Our target was an ArsR family transcriptional regulator from Archaea, possibly just one domain of the protein. The site was a largely helical surface, with loops alongside it that included the start of the chain.

The target sequence: MPGEIRLKDVLSMGRLERIVMEYFIKNISVGEIIALIELREEVKRRASRGEKDLVPELDDVVIEREVSRVISRLITAGYLEYKGGVYNLSKPLIEELKKKLGRLDPGIPKNMESLA

The starting binder, a nanobody: QVQLVESGGGLVQAGGSLRLSCAVSGRTFSISSMGWFRQAPGKEREFVATIDRSDGYTLYADSVKGRFTISRDTAKNMVFLQMNSLKIEDTALYYCAVSRRAILFPSGVEKRMDYWGQGTQVTVSS

Predicted starting complex, target first:
Amino acid sequence: MPGEIRLKDVLSMGRLERIVMEYFIKNISVGEIIALIELREEVKRRASRGEKDLVPELDDVVIEREVSRVISRLITAGYLEYKGGVYNLSKPLIEELKKKLGRLDPGIPKNMESLA
Amino acid sequence: QVQLVESGGGLVQAGGSLRLSCAVSGRTFSISSMGWFRQAPGKEREFVATIDRSDGYTLYADSVKGRFTISRDTAKNMVFLQMNSLKIEDTALYYCAVSRRAILFPSGVEKRMDYWGQGTQVTVSS
């Protein structure tokens, strides 16, 4: 289906978008404050390992702003959903994950290349 | 319920520059992204560039990176394409298009666009 939301689309995204999507593919449903803090710290961990260009500046405010912009675009593109202070992986992606894995185990890392 | 009018096409020599404009009108409140596409004779329409209406995030086709710049004027509901260092292979009918969805990656973009303009011709001569 043209324009349909699929797990394989994640592999075509930019690096920060992929980090955010992998986070929600792992965790499925996360409160917005916790998600922002955890993603900010993940960006910092990546920067310490050499990925220093994920954001324009390694400042907490700048990182949080850029992550928030990515989350907003992912919601508007249909990959994430927001309700009641909670971010959720979108229903089409949850359904695709269930078909590929048989069930969802939140908090367990998932290999995007094998899932796509 | 959304209308797009392109302008700024014409004849230009190779190495030259041209700026395209697109005015978007009608029920525009749901538009999340705007972009440019082109179709050369005998070829399929191809993605050129998109810009996110809200935060200005851009994507470009590899063939135009570094030469073309997409921009927008959110208050006027306009999108622009500045085309520099034009080549003969840039000759095409250029279309403006908009989507209710954000565009995150450069593959499959045409299929995510909801409304299209009529196109403006760009011809690059040697």

Residues are numbered sequentially along each chain, not by an antibody scheme. Every structure, and every verdict on whether binding rose, fell or held, came from computation rather than measurement.

At the outset, the binder's CDR2 gathered Asp52, Asp55 and Tyr57 around the target's Arg73. CDR3 covered the rest, setting Ala102 and Leu104 against the helix bearing Arg73, Phe105 against the target's Asp9, Ser12 and Met13, and Arg101, Lys111 and Arg112 near the target's N-terminus.

## Mutant 1: Y57W, L104E, F105Y, S107T

With Y57W in CDR2 and L104E, F105Y and S107T in CDR3, predicted affinity was far lower than at the start, and no reliable pose emerged. The binder's Leu104 had lain among the target's Met13, Arg73, Leu74, Ala77 and Tyr79. Burying a carboxylate in that mostly greasy patch was plausibly costly, though any of the four swaps could have contributed.

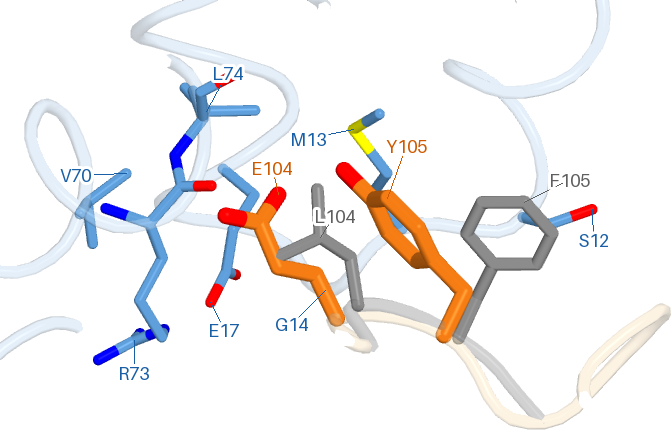
L104E and F105Y, laid onto the earlier pose near the target's Ser12, Met13, Arg73 and Leu74, with old side chains gray, new ones orange and target residues blue. Throughout, dashed lines are the polar contacts of just the one model drawn; the text counts only contacts that most of the models share.

## Mutant 2: D52E

D52E, in CDR2, was computed to be unfavorable. Asp52 had rested against the target's Arg73, whereas the longer glutamate hardly reached it. The binder's Asp55 also lost its packing against Arg73, and Leu104 its contact with the target's Met13. Keeping the negative charge was apparently not enough without the fit.

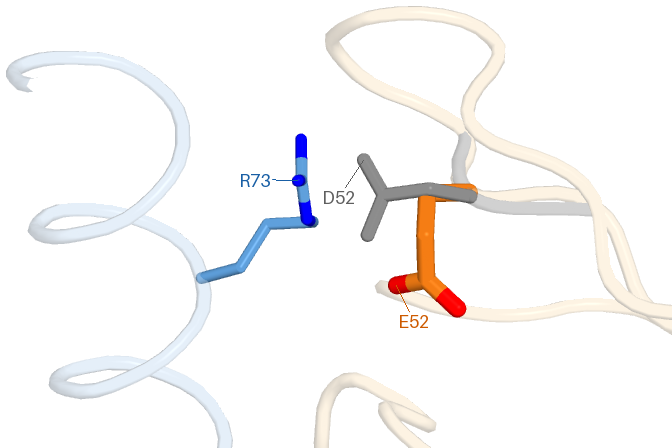
D52E beside the target's Arg73.

## Mutant 3: S107P

The CDR3 swap S107P scored about level with the running best and was not kept. Serine and proline alike only grazed the target's Ser12, suggesting a peripheral position. The salt bridge from the binder's Arg112 to the target's Asp9 disappeared, with no clear effect on the prediction.

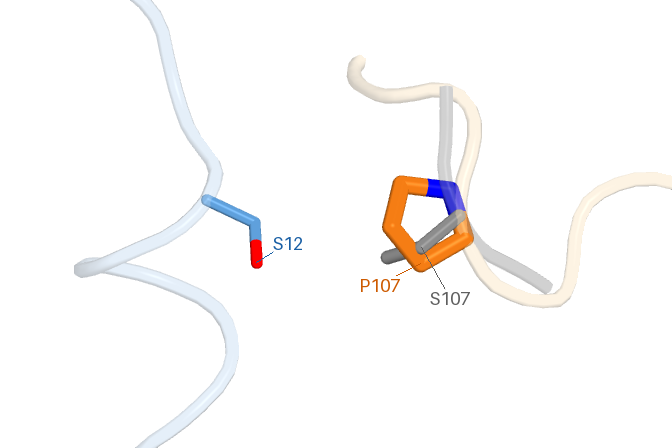
S107P beside the target's Ser12.

## Mutant 4: R100T, R101T, F105R, K111M

Together, the CDR3 swaps R100T, R101T, F105R and K111M were predicted to diminish binding severely, leaving no trustworthy pose. Arg101 had hydrogen-bonded to the backbone of the target's Gly3, and Phe105 had covered the target's Asp9, Ser12 and Met13. Losing either could have mattered, but the effects could not be separated.

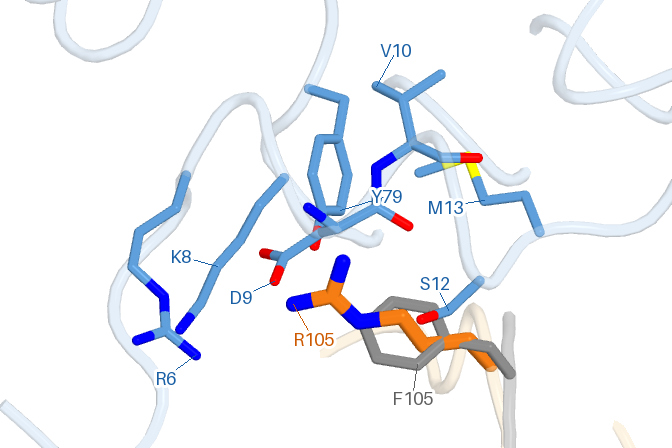
F105R, laid onto the earlier pose near the target's Asp9, Ser12, Met13 and Tyr79.

## Mutant 5: S32D, R101T

Pairing S32D in CDR1 with R101T in CDR3 was expected to hurt greatly, and the complex could not be placed with confidence. Ser32 had only brushed the target's Thr76, while threonine at 101 was probably too short to reach the target's Gly3 backbone as arginine had. The new charge at 32 remained another suspect.

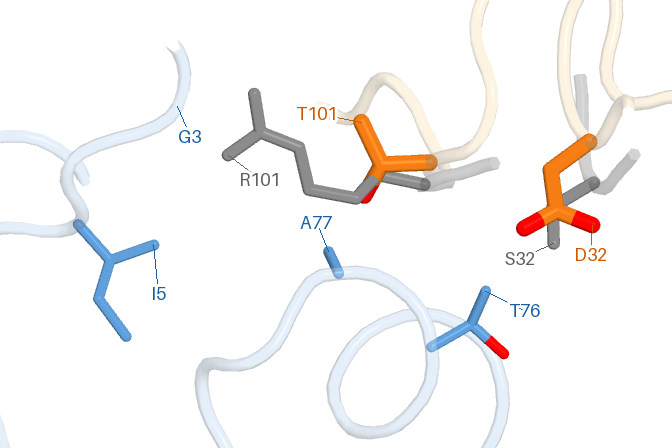
R101T and S32D with the target's Gly3, Ile5, Thr76 and Ala77.

## Mutant 6: R100K, P106G

R100K and P106G, both in CDR3, left predicted affinity essentially unchanged and were not carried forward. Lysine skimmed the target's Thr76 just as arginine had, and neither residue at 106 held a steady contact. The binder's Arg101 picked up packing against the target's Ala77, without evident benefit.

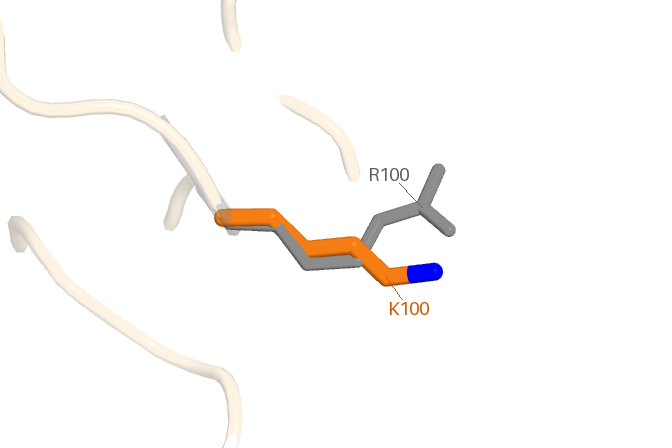
R100K, with no target residue close enough to be drawn.

## Mutant 7: S33D

On its own, S33D in CDR1 scored far below the running best and gave no dependable pose. Ser33 had made no lasting contact with the target, so the contacts did not explain this. One possibility was that the added charge disturbed the binder's own loops.

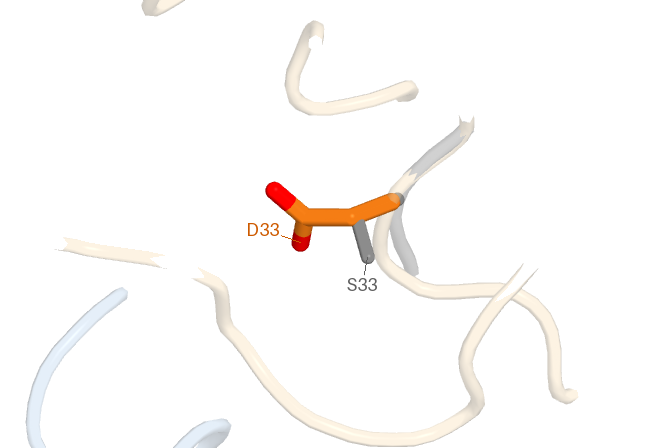
S33D, laid onto the earlier pose, with no target residue near enough to show.

## Mutant 8: D52Y

D52Y, in CDR2, was predicted to boost binding and became the running best. Aspartate had contacted only the target's Arg73. Tyrosine kept that contact and extended to Thr76, both packing against it and forming a hydrogen bond. An aromatic ring can lie along an arginine while its hydroxyl finds a polar partner, which may explain why this larger residue suited the spot better than glutamate had.

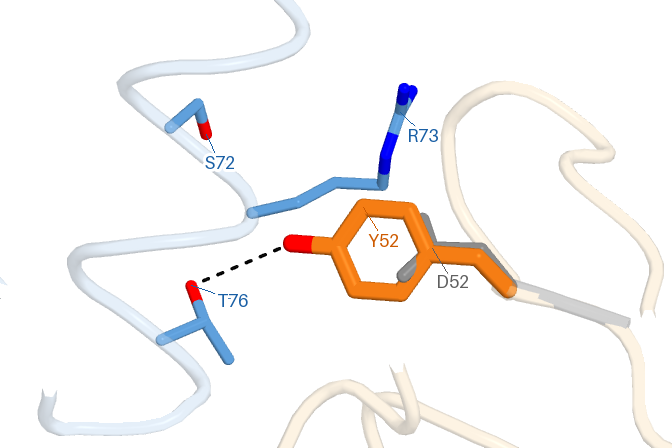
D52Y with the target's Ser72, Arg73 and Thr76.

## Mutant 9: L104M, K111A

Adding L104M and K111A in CDR3 was computed to be favorable, and both joined Tyr52 in the running best. Compared with leucine, Met104 gained the target's Met13 and Glu17, kept Arg73, Leu74 and Ala77, and gave up Tyr79. A longer, flexible, nonpolar chain may have fitted this patch better.

Ala111 touched the target's Pro2 as lysine had. Meanwhile the binder's Arg112 gained a hydrogen bond to the target's Glu4 backbone, and Arg101 stopped packing on Gly3 but kept its hydrogen bond. Neither swap could claim the gain alone.

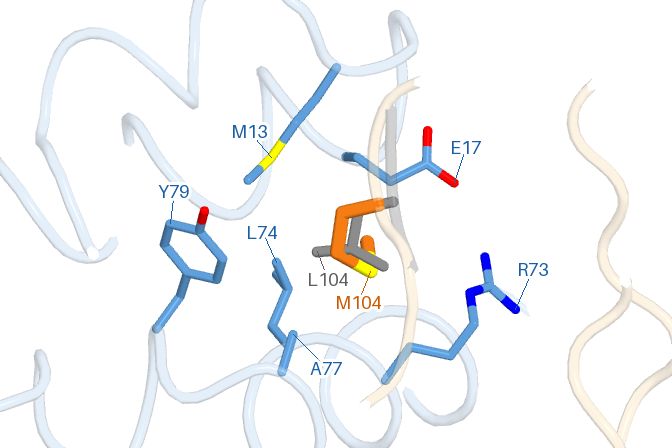
L104M among the target's Met13, Glu17, Arg73, Leu74, Ala77 and Tyr79.

## Mutant 10: R101L, M104Q, A111L, R112N

Predicted affinity was much lower with R101L, M104Q, A111L and R112N, all in CDR3, and no credible pose remained. Both arginines that had bonded to the target's N-terminal backbone were gone, as was the charge that had paired Arg112 with the target's Asp9. Glutamine also brought a polar amide to the greasy patch at 104, so there were several plausible causes.

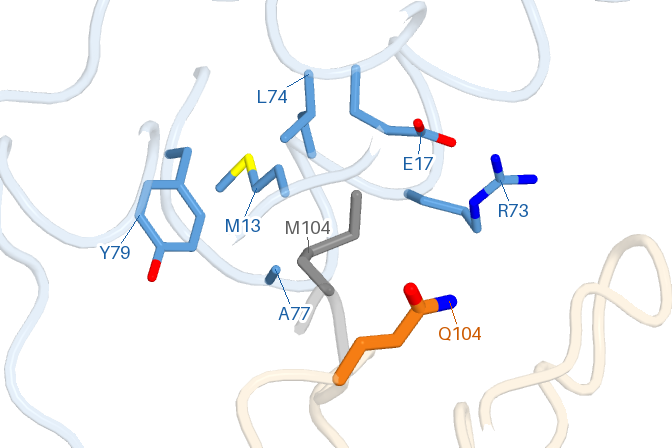
M104Q, laid onto the earlier pose among the target's Met13, Glu17, Arg73, Leu74, Ala77 and Tyr79.

## Mutant 11: F29S, Y52D, Y57F, F105T

The combination of F29S in CDR1, Y52D and Y57F in CDR2, and F105T in CDR3 scored above the running best and replaced it. Thr105 gave up phenylalanine's contact with the target's Met13, stayed against Asp9 and hydrogen-bonded to Ser12, as might suit a small hydroxyl residue on a polar surface. Phe57 kept the target's Arg73 and added Glu17.

Elsewhere, the binder's Met104 traded the target's Ala77 for Tyr79, Pro106 settled against Ser12, and Arg112 hydrogen-bonded to Tyr79. Position 29 had no steady contact before or after. Returning to Asp52 surrendered the contacts with the target's Thr76, so the set may have gained despite that reversal.

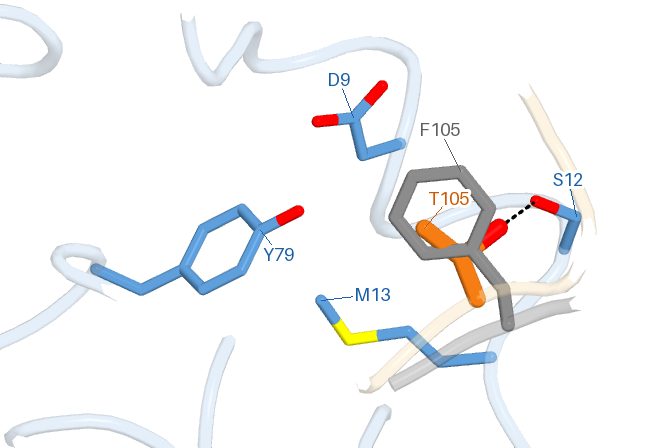
F105T with the target's Asp9, Ser12, Met13 and Tyr79.

## Mutant 12: D55R, P106E

D55R in CDR2, together with P106E in CDR3, was computed to be highly unfavorable, with no convincing pose. Asp55 had formed a salt bridge with the target's Arg73, and arginine there would presumably have turned attraction into repulsion. Glutamate also replaced the proline lying against the target's Ser12, so the charge reversal was not isolated.

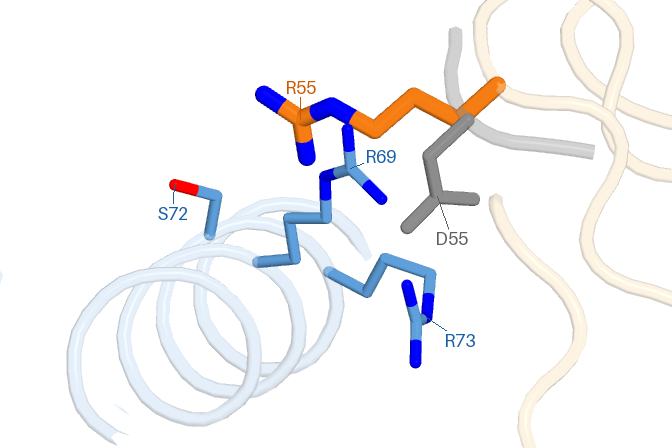
D55R near the target's Arg69, Ser72 and Arg73.

## Mutant 13: A102L

The single CDR3 swap A102L was predicted to diminish binding sharply, and the pose became uncertain. Alanine's methyl group had nestled against the target's Arg73, Thr76 and Ala77. Most likely there was no room for leucine so close to the helix.

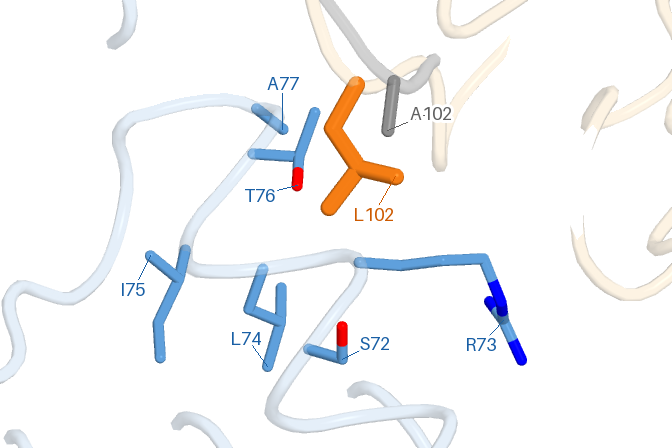
A102L, laid onto the earlier pose against target residues including Arg73, Thr76 and Ala77.

## Mutant 14: R100H

R100H, in CDR3, was expected neither to help nor to hurt appreciably, and the running best stood. Histidine made only glancing contact with the target's Thr76, like arginine and lysine before it. This position seemed to contribute little directly.

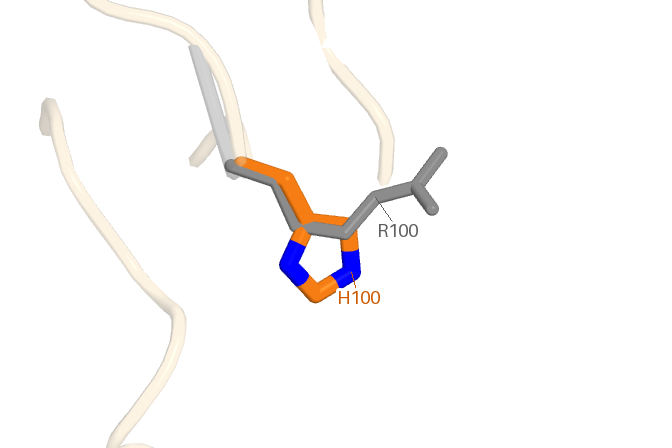
R100H, with no target residue within drawing range.

## Mutant 15: R101L

Alone, R101L in CDR3 scored far below the running best. Leucine, whose side chain cannot hydrogen-bond, lost arginine's link to the target's Gly3 backbone and found no stable contact. The pose shifted, and the binder's Arg112 lost its bonds to the target's Glu4, Asp9 and Tyr79. Arg101 therefore appeared to anchor this end of the interface, consistent with the poor predictions for every earlier mutant that replaced it.

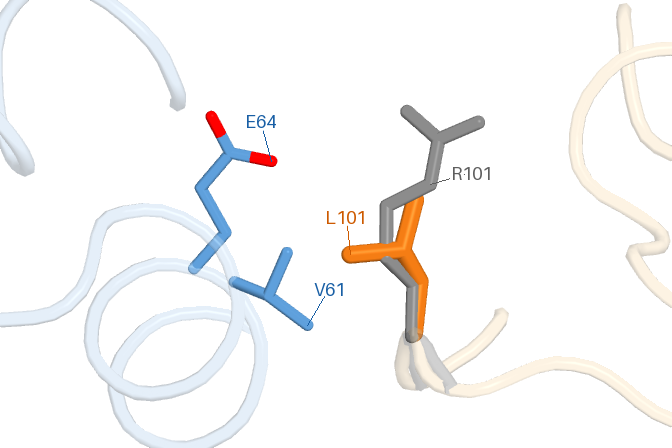
R101L, with the old binder laid onto the new pose, near the target's Val61 and Glu64.

## Mutant 16: A111K

Restoring lysine in CDR3 with A111K was computed to be roughly neutral, so alanine stayed. Both residues packed against the target's Pro2. The binder's Arg112 gained contact with the target's Ile5, while Pro106 lost Ser12. This indifference hinted that Met104 had driven the gain in mutant 9, although the background had since changed.

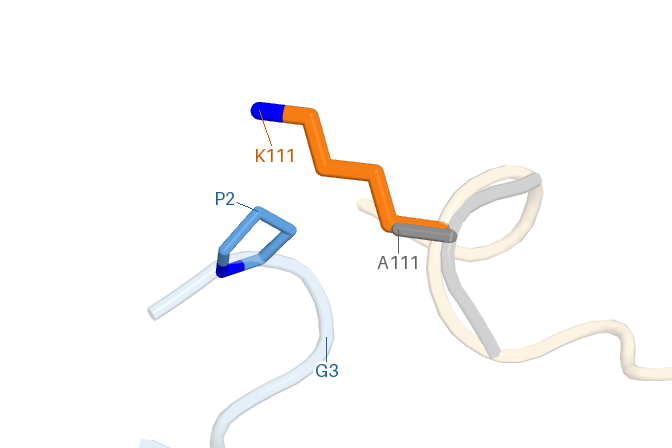
A111K beside the target's Pro2 and Gly3.

## What this target wanted

The overall best was mutant 11, carrying F29S, Y57F, L104M, F105T and K111A relative to the start. Its predicted affinity was far higher than the starting design's, and its interface was modelled with confidence.

The final sequence: QVQLVESGGGLVQAGGSLRLSCAVSGRTSSISSMGWFRQAPGKEREFVATIDRSDGFTLYADSVKGRFTISRDTAKNMVFLQMNSLKIEDTALYYCAVSRRAIMTPSGVEARMDYWGQGTQVTVSS

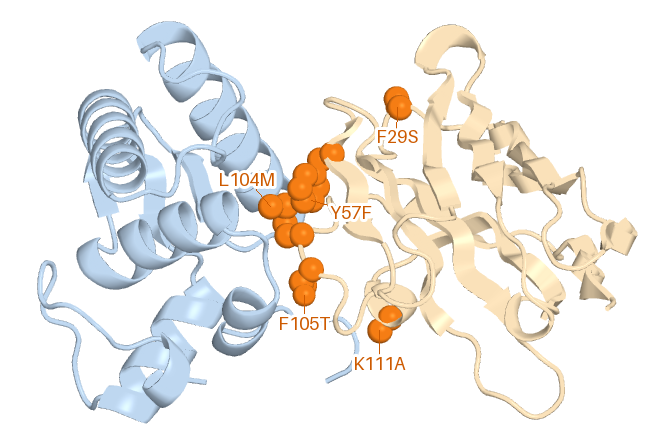
The final complex, with the target pale blue, the binder pale orange and side chains that differ from the start as orange spheres.

The predictions favored surrounding the target's Arg73 with an acid at binder position 55, an aromatic ring at 57, and aspartate or tyrosine at 52. Tyrosine was preferred in the only direct comparison, but was never tested in the final background. In CDR3, they favored a small alanine at 102 and a flexible, nonpolar methionine at 104, against the target's Met13, Leu74 and Tyr79. Threonine at 105 offered a hydrogen bond to the target's Ser12, though it arrived with other swaps.

They also favored keeping the binder's Arg101 bonded to the target's Gly3 backbone, with Arg112 engaging the Gly3 and Glu4 backbone, Asp9 and Tyr79. Binder positions 100, 107 and 111 tolerated some variation.

The clearest things to avoid, on these predictions, were bulk at 102, loss of Arg101, aspartate at 33 and, less severely, glutamate at 52. Polar residues at 104, a positive charge at 55 and loss of Arg112 also looked risky, though each was seen only alongside other swaps.